A surface that mixes charged and hydrophobic side chains is hard to grip, because covering it strips water from charges that then need partners. This is the problem posed by the target, a Phage-Barnase-EndoU-ColicinE5/D-RelE like nuclease 2 domain-containing protein from Saganbacteria, possibly represented here by a single domain. The binder is a nanobody. All structures and effects come from comparing computer predictions, and none is measured.

Target sequence: MVKHYKTVFGEKIYLTDDNWRHVVERHPEVETYLSKIEEVLKLPDFVKLSRRDSSVHLYYKFYHEVYKGKYILVVVNNSKKYISTIFITDKIKLGETIWIKK

Starting nanobody: QVQLVETGGGLVQAGGSLRLSCVASGGLSDVLNVGWFRQAPGKERDFVAGIGLENGSTYYQDSVKGRFTISRDNAKNTVYLQMNSLKPEDTAVYYCKAARPSVDDDDESNIVWGRGTLVTVSS

The two are predicted to dock like this:
Amino acid sequence: MVKHYKTVFGEKIYLTDDNWRHVVERHPEVETYLSKIEEVLKLPDFVKLSRRDSSVHLYYKFYHEVYKGKYILVVVNNSKKYISTIFITDKIKLGETIWIKK
Amino acid sequence: QVQLVETGGGLVQAGGSLRLSCVASGGLSDVLNVGWFRQAPGKERDFVAGIGLENGSTYYQDSVKGRFTISRDNAKNTVYLQMNSLKPEDTAVYYCKAARPSVDDDDESNIVWGRGTLVTVSS
Repeated sequence: MVKHYKTVFGEKIYLTDDNWRHVVERHPEVETYLSKIEEVLKLPDFVKLSRRDSSVHLYYKFYHEVYKGKYILVVVNNSKKYISTIFITDKIKLGETIWIKK
Repeated sequence: QVQLVETGGGLVQAGGSLRLSCVASGGLSDVLNVGWFRQAPGKERDFVAGIGLENGSTYYQDSVKGRFTISRDNAKNTVYLQMNSLKPEDTAVYYCKAARPSVDDDDESNIVWGRGTLVTVSS
């Protein structure tokens, strides 16, 4: 099964069952937040470019109810159009901000 | 600093049960998740089960789903793996892993592994 999402930029991004399995094996706490992926991609707080690979976009959205306030980060390979990983963090990577919520 | 110790391994006959414990001596207060992994001789370390500590969410490898249950006891800083209906193919060294928030998915400085406990399931 493959899920598709639209980003705030109008890009179509996919998530496979195998990729989701690998994400939750590394980040079991993300398992209950599958429904939030759509929101993070469509309505992020900000999006950054990865300094290591400019084809990688970092979608951040803050949630007060997640570990007393943390970001859900959705990492997108924008050249291949898929979600590479998802995790919870309070640490924001350095890099160019390419979109920010007004 | 978190240190993890697994206990509860041993020899058990097929169809039997064991409960593994992962005790965190430094506490679990900023830990996002704990997972159990296993490594059979000559094989890579494989995921077994994981638990998110804030929300209690659980995830299981397909081969153990319905037989194994991961749970926690916050009062004792302990995560358990209840293993029922054990099969010879469950024979492995079982490791627990704790993870804290990181900047980068490949940053292993936020990960702590236990020493492992051997589970042997005889037919």

Numbering runs sequentially along each chain, without an antibody scheme. Edited residues always belong to the binder, and each candidate is built on and compared with the best design so far.

## Candidate 1

The CDR3 edits are serine 102 to proline, aspartate 105 to glutamate and aspartate 106 to asparagine. Ser102 hydrogen-bonds through its backbone to target Thr89, Asp105 engages target Arg26, His27, Thr85 and Phe87, and Asp106 forms a salt bridge with target Arg52.

The predicted effect on binding is neutral, and the starting design stays. Pro102 keeps the backbone bond and adds contact with Phe87, Glu105 touches only Thr85, and Asn106 rests against Arg52. New packing may offset the lost salt bridges.

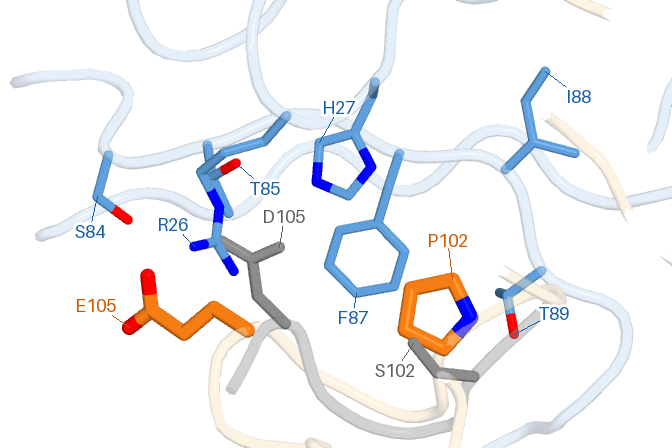
Aspartate 105 to glutamate and serine 102 to proline near target Arg26, Thr85 and Phe87, with old side chains gray, new ones orange and target residues blue. Dashes in these pictures mark polar contacts in a single prediction; a bond that most other predictions lack is treated as absent in the text.

## Candidate 2

This candidate changes leucine 32 to serine, valine 103 to threonine and aspartate 106 to serine. Leu32, in CDR1, lies against target Glu29, Tyr67 and Ile88. Val103 touches target Lys91 and Lys93, and Asp106 pairs with Arg52.

Predicted affinity decreases sharply, and no reliable placement emerges. Losing hydrophobic surface and a salt bridge together may be too costly.

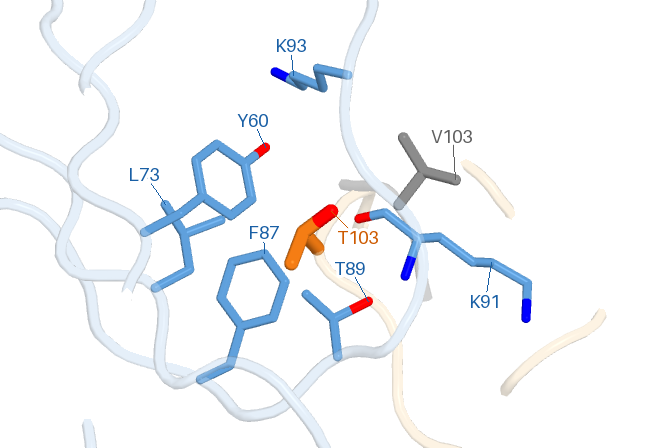
Valine 103 to threonine, laid onto the earlier pose near target Lys91 and Lys93.

## Candidate 3

Next come proline 101 to tyrosine, aspartate 105 to leucine and aspartate 106 to proline. Pro101 grazes the target around Thr89, while the aspartates pair with target Arg26 and Arg52.

The modelled interaction is severely undermined, and its geometry is uncertain. Both salt bridges become impossible, and moving a proline probably reshapes CDR3.

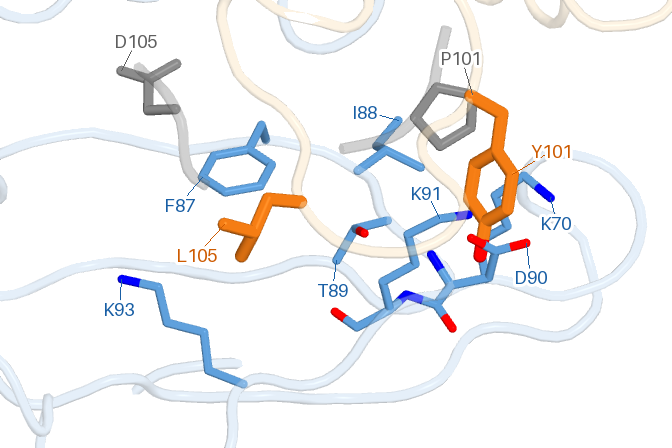
Aspartate 105 to leucine and proline 101 to tyrosine, laid onto the earlier pose near target Phe87, Thr89 and Lys91.

## Candidate 4

In CDR2, the edits are glycine 50 to aspartate, isoleucine 51 to valine and serine 57 to arginine. Gly50 and Ile51 brush target Pro28. Ser57 hydrogen-bonds to the Pro28 backbone and touches target Thr32.

The computed effect is strongly detrimental, leaving no dependable pose. The larger residues at 50 and 57 may crowd this target helix.

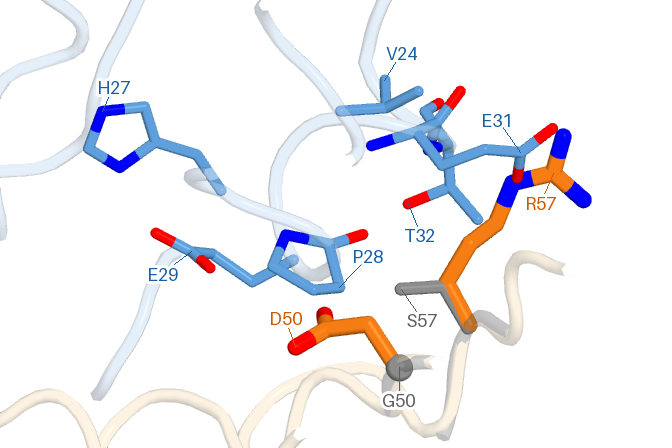
Serine 57 to arginine and glycine 50 to aspartate, laid onto the earlier pose near target Pro28, Glu31 and Thr32.

## Candidate 5

The edits are glutamate 54 to aspartate, valine 103 to glutamate and aspartate 106 to asparagine. Glu54 touches target Val66 and Tyr67, hydrogen-bonding with the latter. Val103 meets target Lys91 and Lys93, and Asp106 pairs with Arg52.

The predicted effect on binding is positive, and all three edits carry forward. Asp54 keeps the Tyr67 bonds, Glu103 lies against both lysines, and Asn106 has no steady partner. Binder Leu32 also gains target Lys70. An acid beside the lysines plausibly helps, though no edit is tested alone.

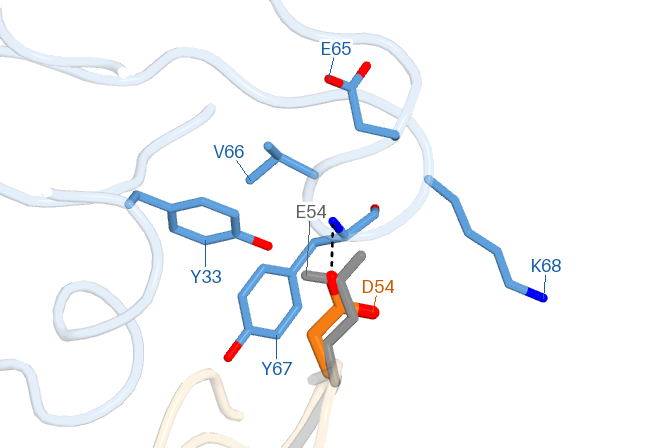
Glutamate 54 to aspartate beside target Tyr33, Val66 and Tyr67.

## Candidate 6

This candidate combines glycine 56 to aspartate, serine 102 to proline and aspartate 105 to glutamate. Gly56 has no lasting contact, Ser102 bonds to target Thr89, and Asp105 sits among target Arg26, His27, Thr85 and Phe87.

Predicted affinity increases, and this becomes the best design so far. Asp56 stays clear of the target, and Pro102 trades Thr89 for Phe87. Glu105 moves to a different patch, hydrogen-bonding to target Ser50 and touching Leu58 and Val75. The same edits at 102 and 105 were part of neutral candidate 1, so their value probably depends on the surrounding sequence.

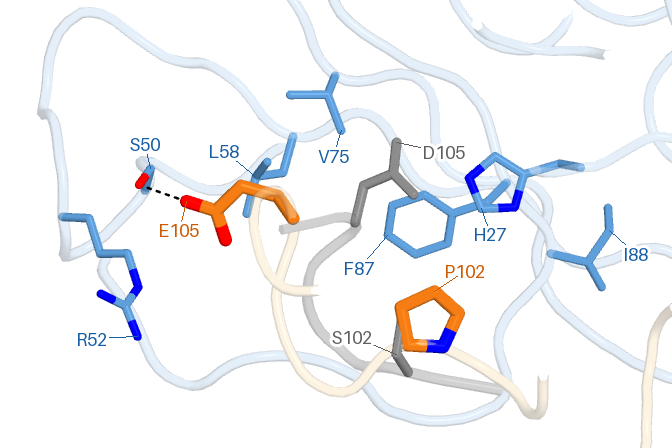
Aspartate 105 to glutamate and serine 102 to proline near target Ser50, Leu58, Val75 and Phe87, with the old binder laid onto the new pose.

## Candidate 7

Here the edits are aspartate 54 to glutamate and proline 102 to glycine. Asp54 now hydrogen-bonds to target Tyr33 and the Tyr67 backbone, and Pro102 leans on target Phe87.

The modelled interaction is badly undermined, with no trustworthy arrangement. The starting design accommodated Glu54, so suspicion falls more on glycine, which removes the ring contact and could loosen CDR3.

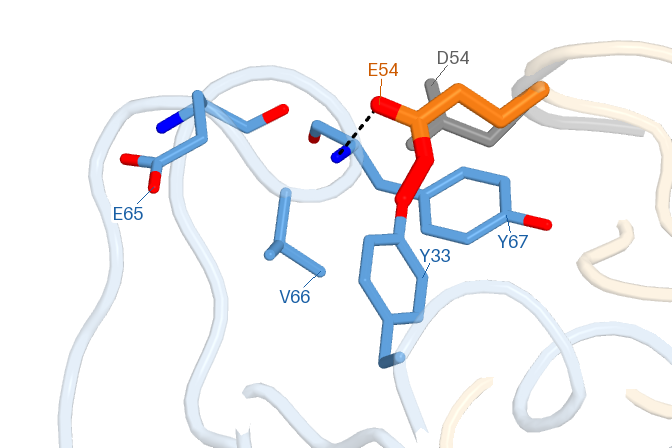
Aspartate 54 to glutamate near target Tyr33 and Tyr67.

## Candidate 8

The edits are aspartate 54 to asparagine and glutamate 103 to tyrosine. Asp54 bonds to target Tyr33 and Tyr67, while Glu103 touches target Lys91 and makes a backbone bond to Lys93.

The predicted effect is very unfavorable. Asn54 still bonds to both tyrosines, and Tyr103 touches both lysines and bonds to the target Leu94 backbone. These contacts do not explain the drop, though removing two negative charges may contribute.

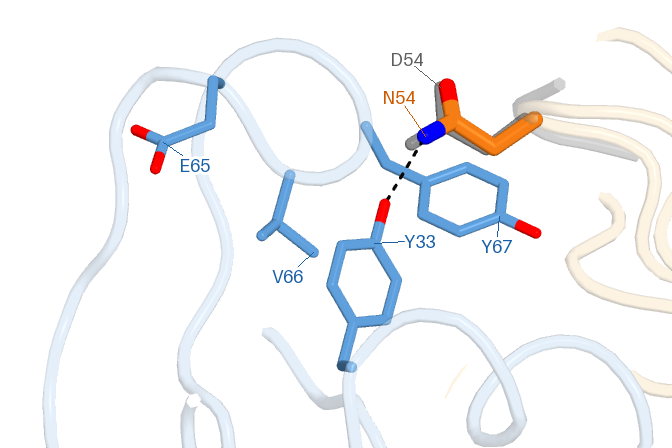
Aspartate 54 to asparagine near target Tyr33 and Tyr67.

## Candidate 9

This candidate takes serine 29 to aspartate, proline 102 to glycine and glutamate 103 to serine. Ser29 has no steady partner, Pro102 touches target Phe87, and Glu103 meets target Lys91 and Lys93.

The computed effect on binding is strongly negative. Asp29 makes no lasting contact, Gly102 swaps Phe87 for a backbone bond to target Thr89, and Ser103 keeps only Lys91. A floppier, less acidic CDR3 is a plausible cause.

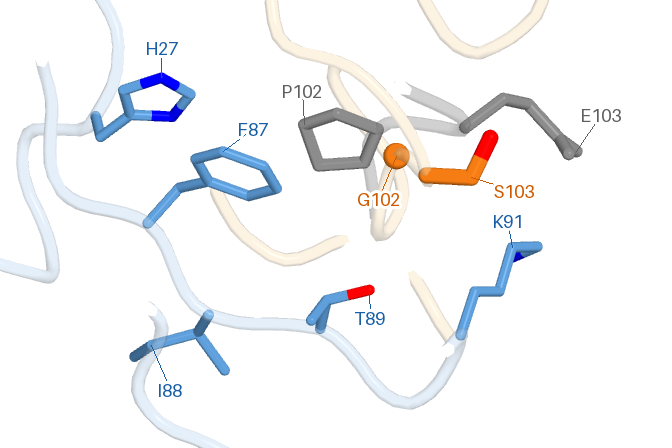
Proline 102 to glycine and glutamate 103 to serine near target Phe87, Thr89 and Lys91.

## Candidate 10

The edits are valine 31 to phenylalanine and isoleucine 111 to glutamate. Val31 only grazes target Tyr67, and Ile111 has no regular contact.

Predicted affinity increases, and both edits join the best design so far. Neither residue gains a partner, but binder Pro102 reaches target His27, Glu105 settles against target Ser50, and Asp107 gains a backbone bond to target Arg26. Some packing on the target lysines is lost. The benefit seems indirect, perhaps through loop shape or overall charge.

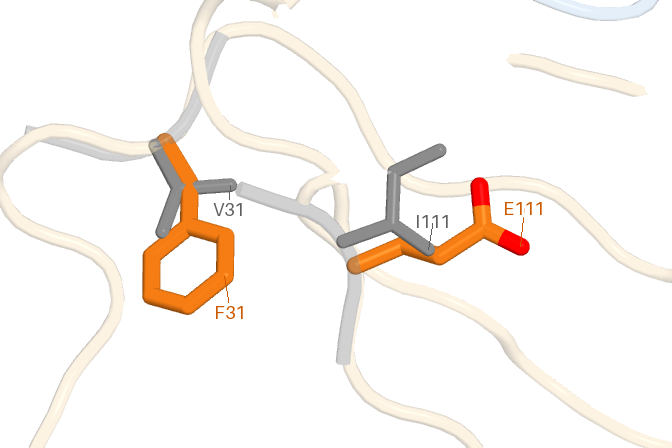
Valine 31 to phenylalanine and isoleucine 111 to glutamate, with no target residue close enough to be drawn.

## Candidate 11

Next are isoleucine 51 to phenylalanine, proline 101 to glutamine and glutamate 103 to methionine. Ile51 skims target Pro28, Pro101 rests on target Thr89, and Glu103 now forms a salt bridge with target Lys91.

The modelled interaction is greatly weakened, and the binder cannot be placed with confidence. Methionine cannot keep the salt bridge, and the other edits may distort their loops.

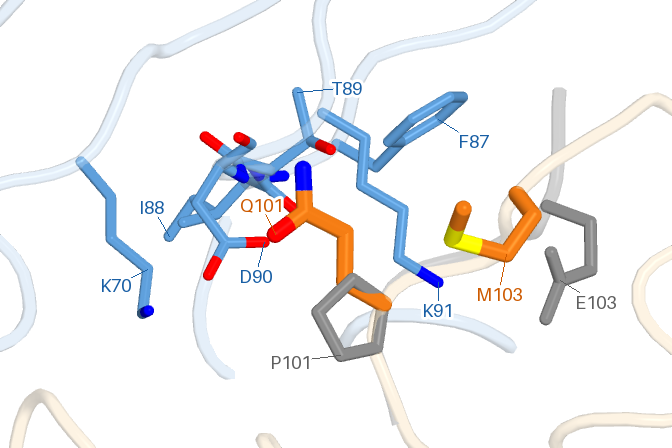
Proline 101 to glutamine and glutamate 103 to methionine, laid onto the earlier pose near target Thr89 and Lys91.

## Candidate 12

This candidate changes serine 57 to lysine and glutamate 105 to tryptophan. Ser57 touches target Thr32, and Glu105 bonds to target Ser50 beside Leu58 and Val75.

The predicted effect is highly detrimental. Lys57 forms a salt bridge with target Glu31, and Trp105 spreads across the old patch and onto target Arg52, Val56, Thr85 and Phe87. However, binder Glu103 and Asp107 lose their backbone bonds to the target, and Pro102 leaves His27. The bulky ring probably displaces the rest of CDR3.

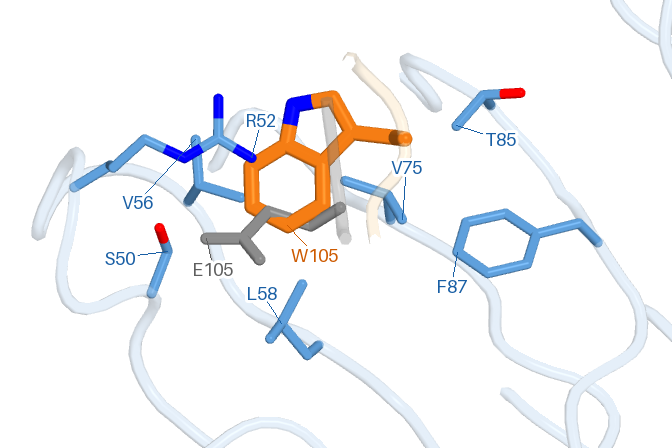
Glutamate 105 to tryptophan among target Ser50, Arg52, Leu58, Val75 and Phe87.

## Candidate 13

The edits are aspartate 54 to glutamate, proline 102 to glycine and glutamate 105 to aspartate. Asp54 meets target Tyr33 and Tyr67, Pro102 touches target His27 and Phe87, and Glu105 occupies the target's Ser50 patch.

The computed effect on binding is markedly negative. Glu54 bonds to both tyrosines, and Gly102 bonds to target Thr89. Asp105 returns to target Arg26, His27 and Thr85, while binder Asp107 loses its backbone bond to Arg26 and binder Lys97 comes close to that like charge. CDR3 appears to slip toward its starting arrangement.

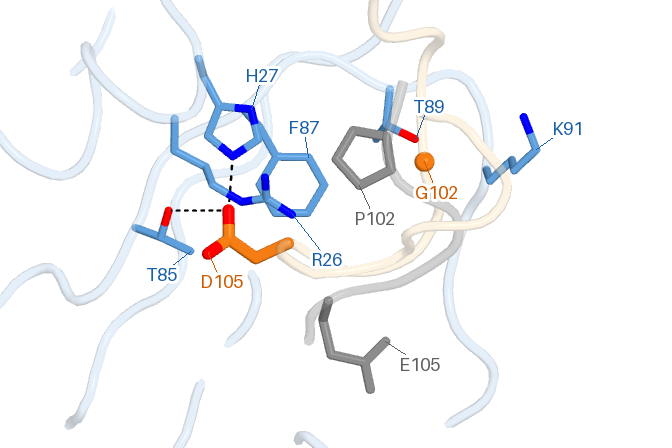
Glutamate 105 to aspartate and proline 102 to glycine near target Arg26, His27 and Phe87, with the old binder laid onto the new pose.

## Candidate 14

Here the edits are phenylalanine 31 to asparagine, isoleucine 51 to valine and aspartate 107 to glutamate. The first two residues lightly touch target Tyr67 and Pro28, respectively. Asp107 fills the site Asp105 originally held, pairing with target Arg26, bonding to His27 and Thr85, and touching Phe87.

Predicted affinity falls steeply, and the pose is unreliable. Glutamate keeps the charge but may be too long for this site, although the other edits could share the blame.

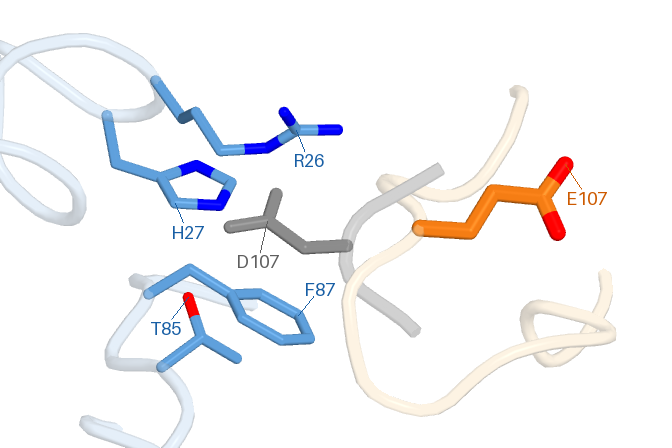
Aspartate 107 to glutamate near target Arg26, His27, Thr85 and Phe87.

## Candidate 15

This candidate combines glutamate 103 to arginine, glutamate 105 to aspartate and asparagine 106 to aspartate. Glu103 pairs with target Lys91, Glu105 bonds to target Ser50, and Asn106 now touches target Arg52.

The modelled interaction is undermined, though less severely than in candidate 14. Asp105 and Asp106 recover the original salt bridges to Arg26 and Arg52, but the Ser50 patch is vacated and Arg103 lies against Lys91. That vacancy and the like charges probably outweigh the gains.

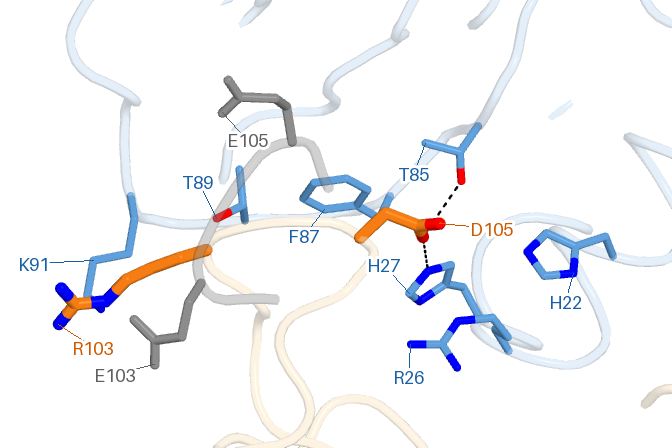
Glutamate 105 to aspartate and glutamate 103 to arginine near target Arg26, Thr85 and Lys91, with the old binder laid onto the new pose.

## Candidate 16

Glutamate 105, asparagine 106 and aspartate 107 each go to serine. In order, they touch the target's Ser50 patch, Arg52 and the Arg26 site.

The predicted effect is strongly unfavorable. Ser105 shifts to target Lys93, Ser106 scarcely reaches Arg52, and Ser107 has no stable partner. Serine evidently lacks the reach and charge to replace this stretch.

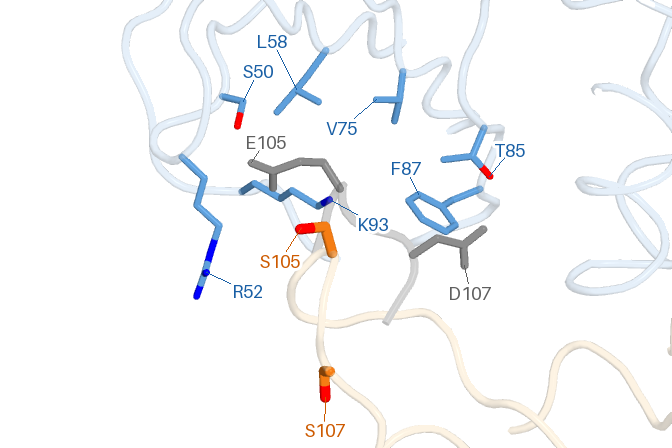
Glutamate 105 to serine and aspartate 107 to serine near target Ser50, Thr85, Phe87 and Lys93.

## Candidate 17

The edits are proline 101 to aspartate and proline 102 to tryptophan. Pro101 lies on target Thr89, and Pro102 against target His27 and Phe87.

The computed effect on binding is severely negative, and no convincing pose is found. Removing both prolines probably relaxes the loop, and tryptophan may not fit.

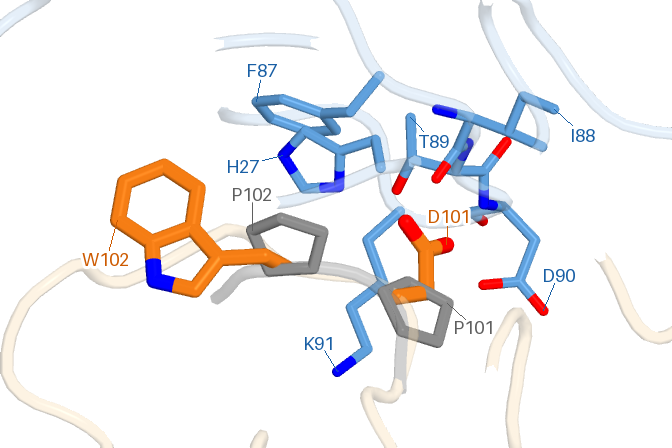
Proline 102 to tryptophan and proline 101 to aspartate, laid onto the earlier pose near target His27, Phe87 and Thr89.

## Candidate 18

This candidate takes leucine 32 to serine, aspartate 104 to glutamate and glutamate 108 to valine. Leu32 nestles among target Tyr67, Lys70 and Ile88. Asp104 pairs with target Arg52, and Glu108 grazes target Arg26 and Arg52.

Predicted affinity decreases greatly. Ser32 only brushes target Glu29, Glu104 switches to target Lys93, and Val108 makes no steady contact. As in candidate 2, losing leucine's hydrophobic bulk is a likely cost, though it is never isolated.

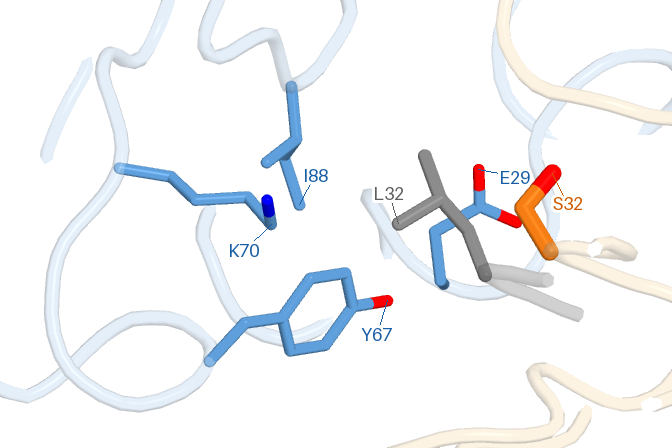
Leucine 32 to serine near target Glu29, Tyr67, Lys70 and Ile88.

## What the target wants

The best design overall is candidate 10, which includes the edits from candidates 5 and 6. It is predicted to bind far better than the starting nanobody, with a confidently modelled interface.

Final sequence: QVQLVETGGGLVQAGGSLRLSCVASGGLSDFLNVGWFRQAPGKERDFVAGIGLDNDSTYYQDSVKGRFTISRDNAKNTVYLQMNSLKPEDTAVYYCKAARPPEDENDESNEVWGRGTLVTVSS

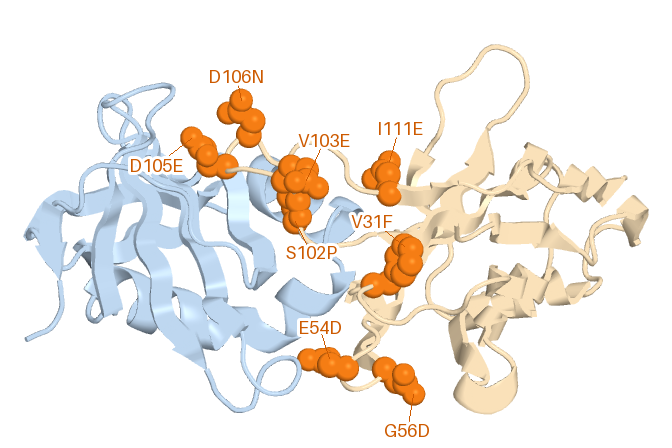
The final complex, with the target pale blue, the binder pale orange and side chains that differ from the start as orange spheres.

The predictions favor an acidic CDR3 with well-matched side-chain lengths. Binder Glu103 pairs with target Lys91, Asp104 with target Arg52, and Asp107 with target Arg26 beside His27 and Thr85. The longer Glu105 reaches target Ser50, Leu58 and Val75. Prolines at binder 101 and 102 cover target Thr89, His27 and Phe87, and probably brace the loop.

Elsewhere, they favor hydrophobic Leu32 against target Tyr67 and Ile88, Asp54 bonded to target Tyr33, and a small residue at binder 57 beside target Thr32. Binder Asn33, Phe47 and Tyr59 complete the interface at target Glu29, Glu25 and Val24, respectively, but were never edited.

Because edits always came in groups, the warnings are inferences. The predictions disfavor serine at 32, basic residues at 57, replacing either proline, removing the acid at 103, bulky hydrophobic residues at 105, and lengthening or neutralizing Asp107.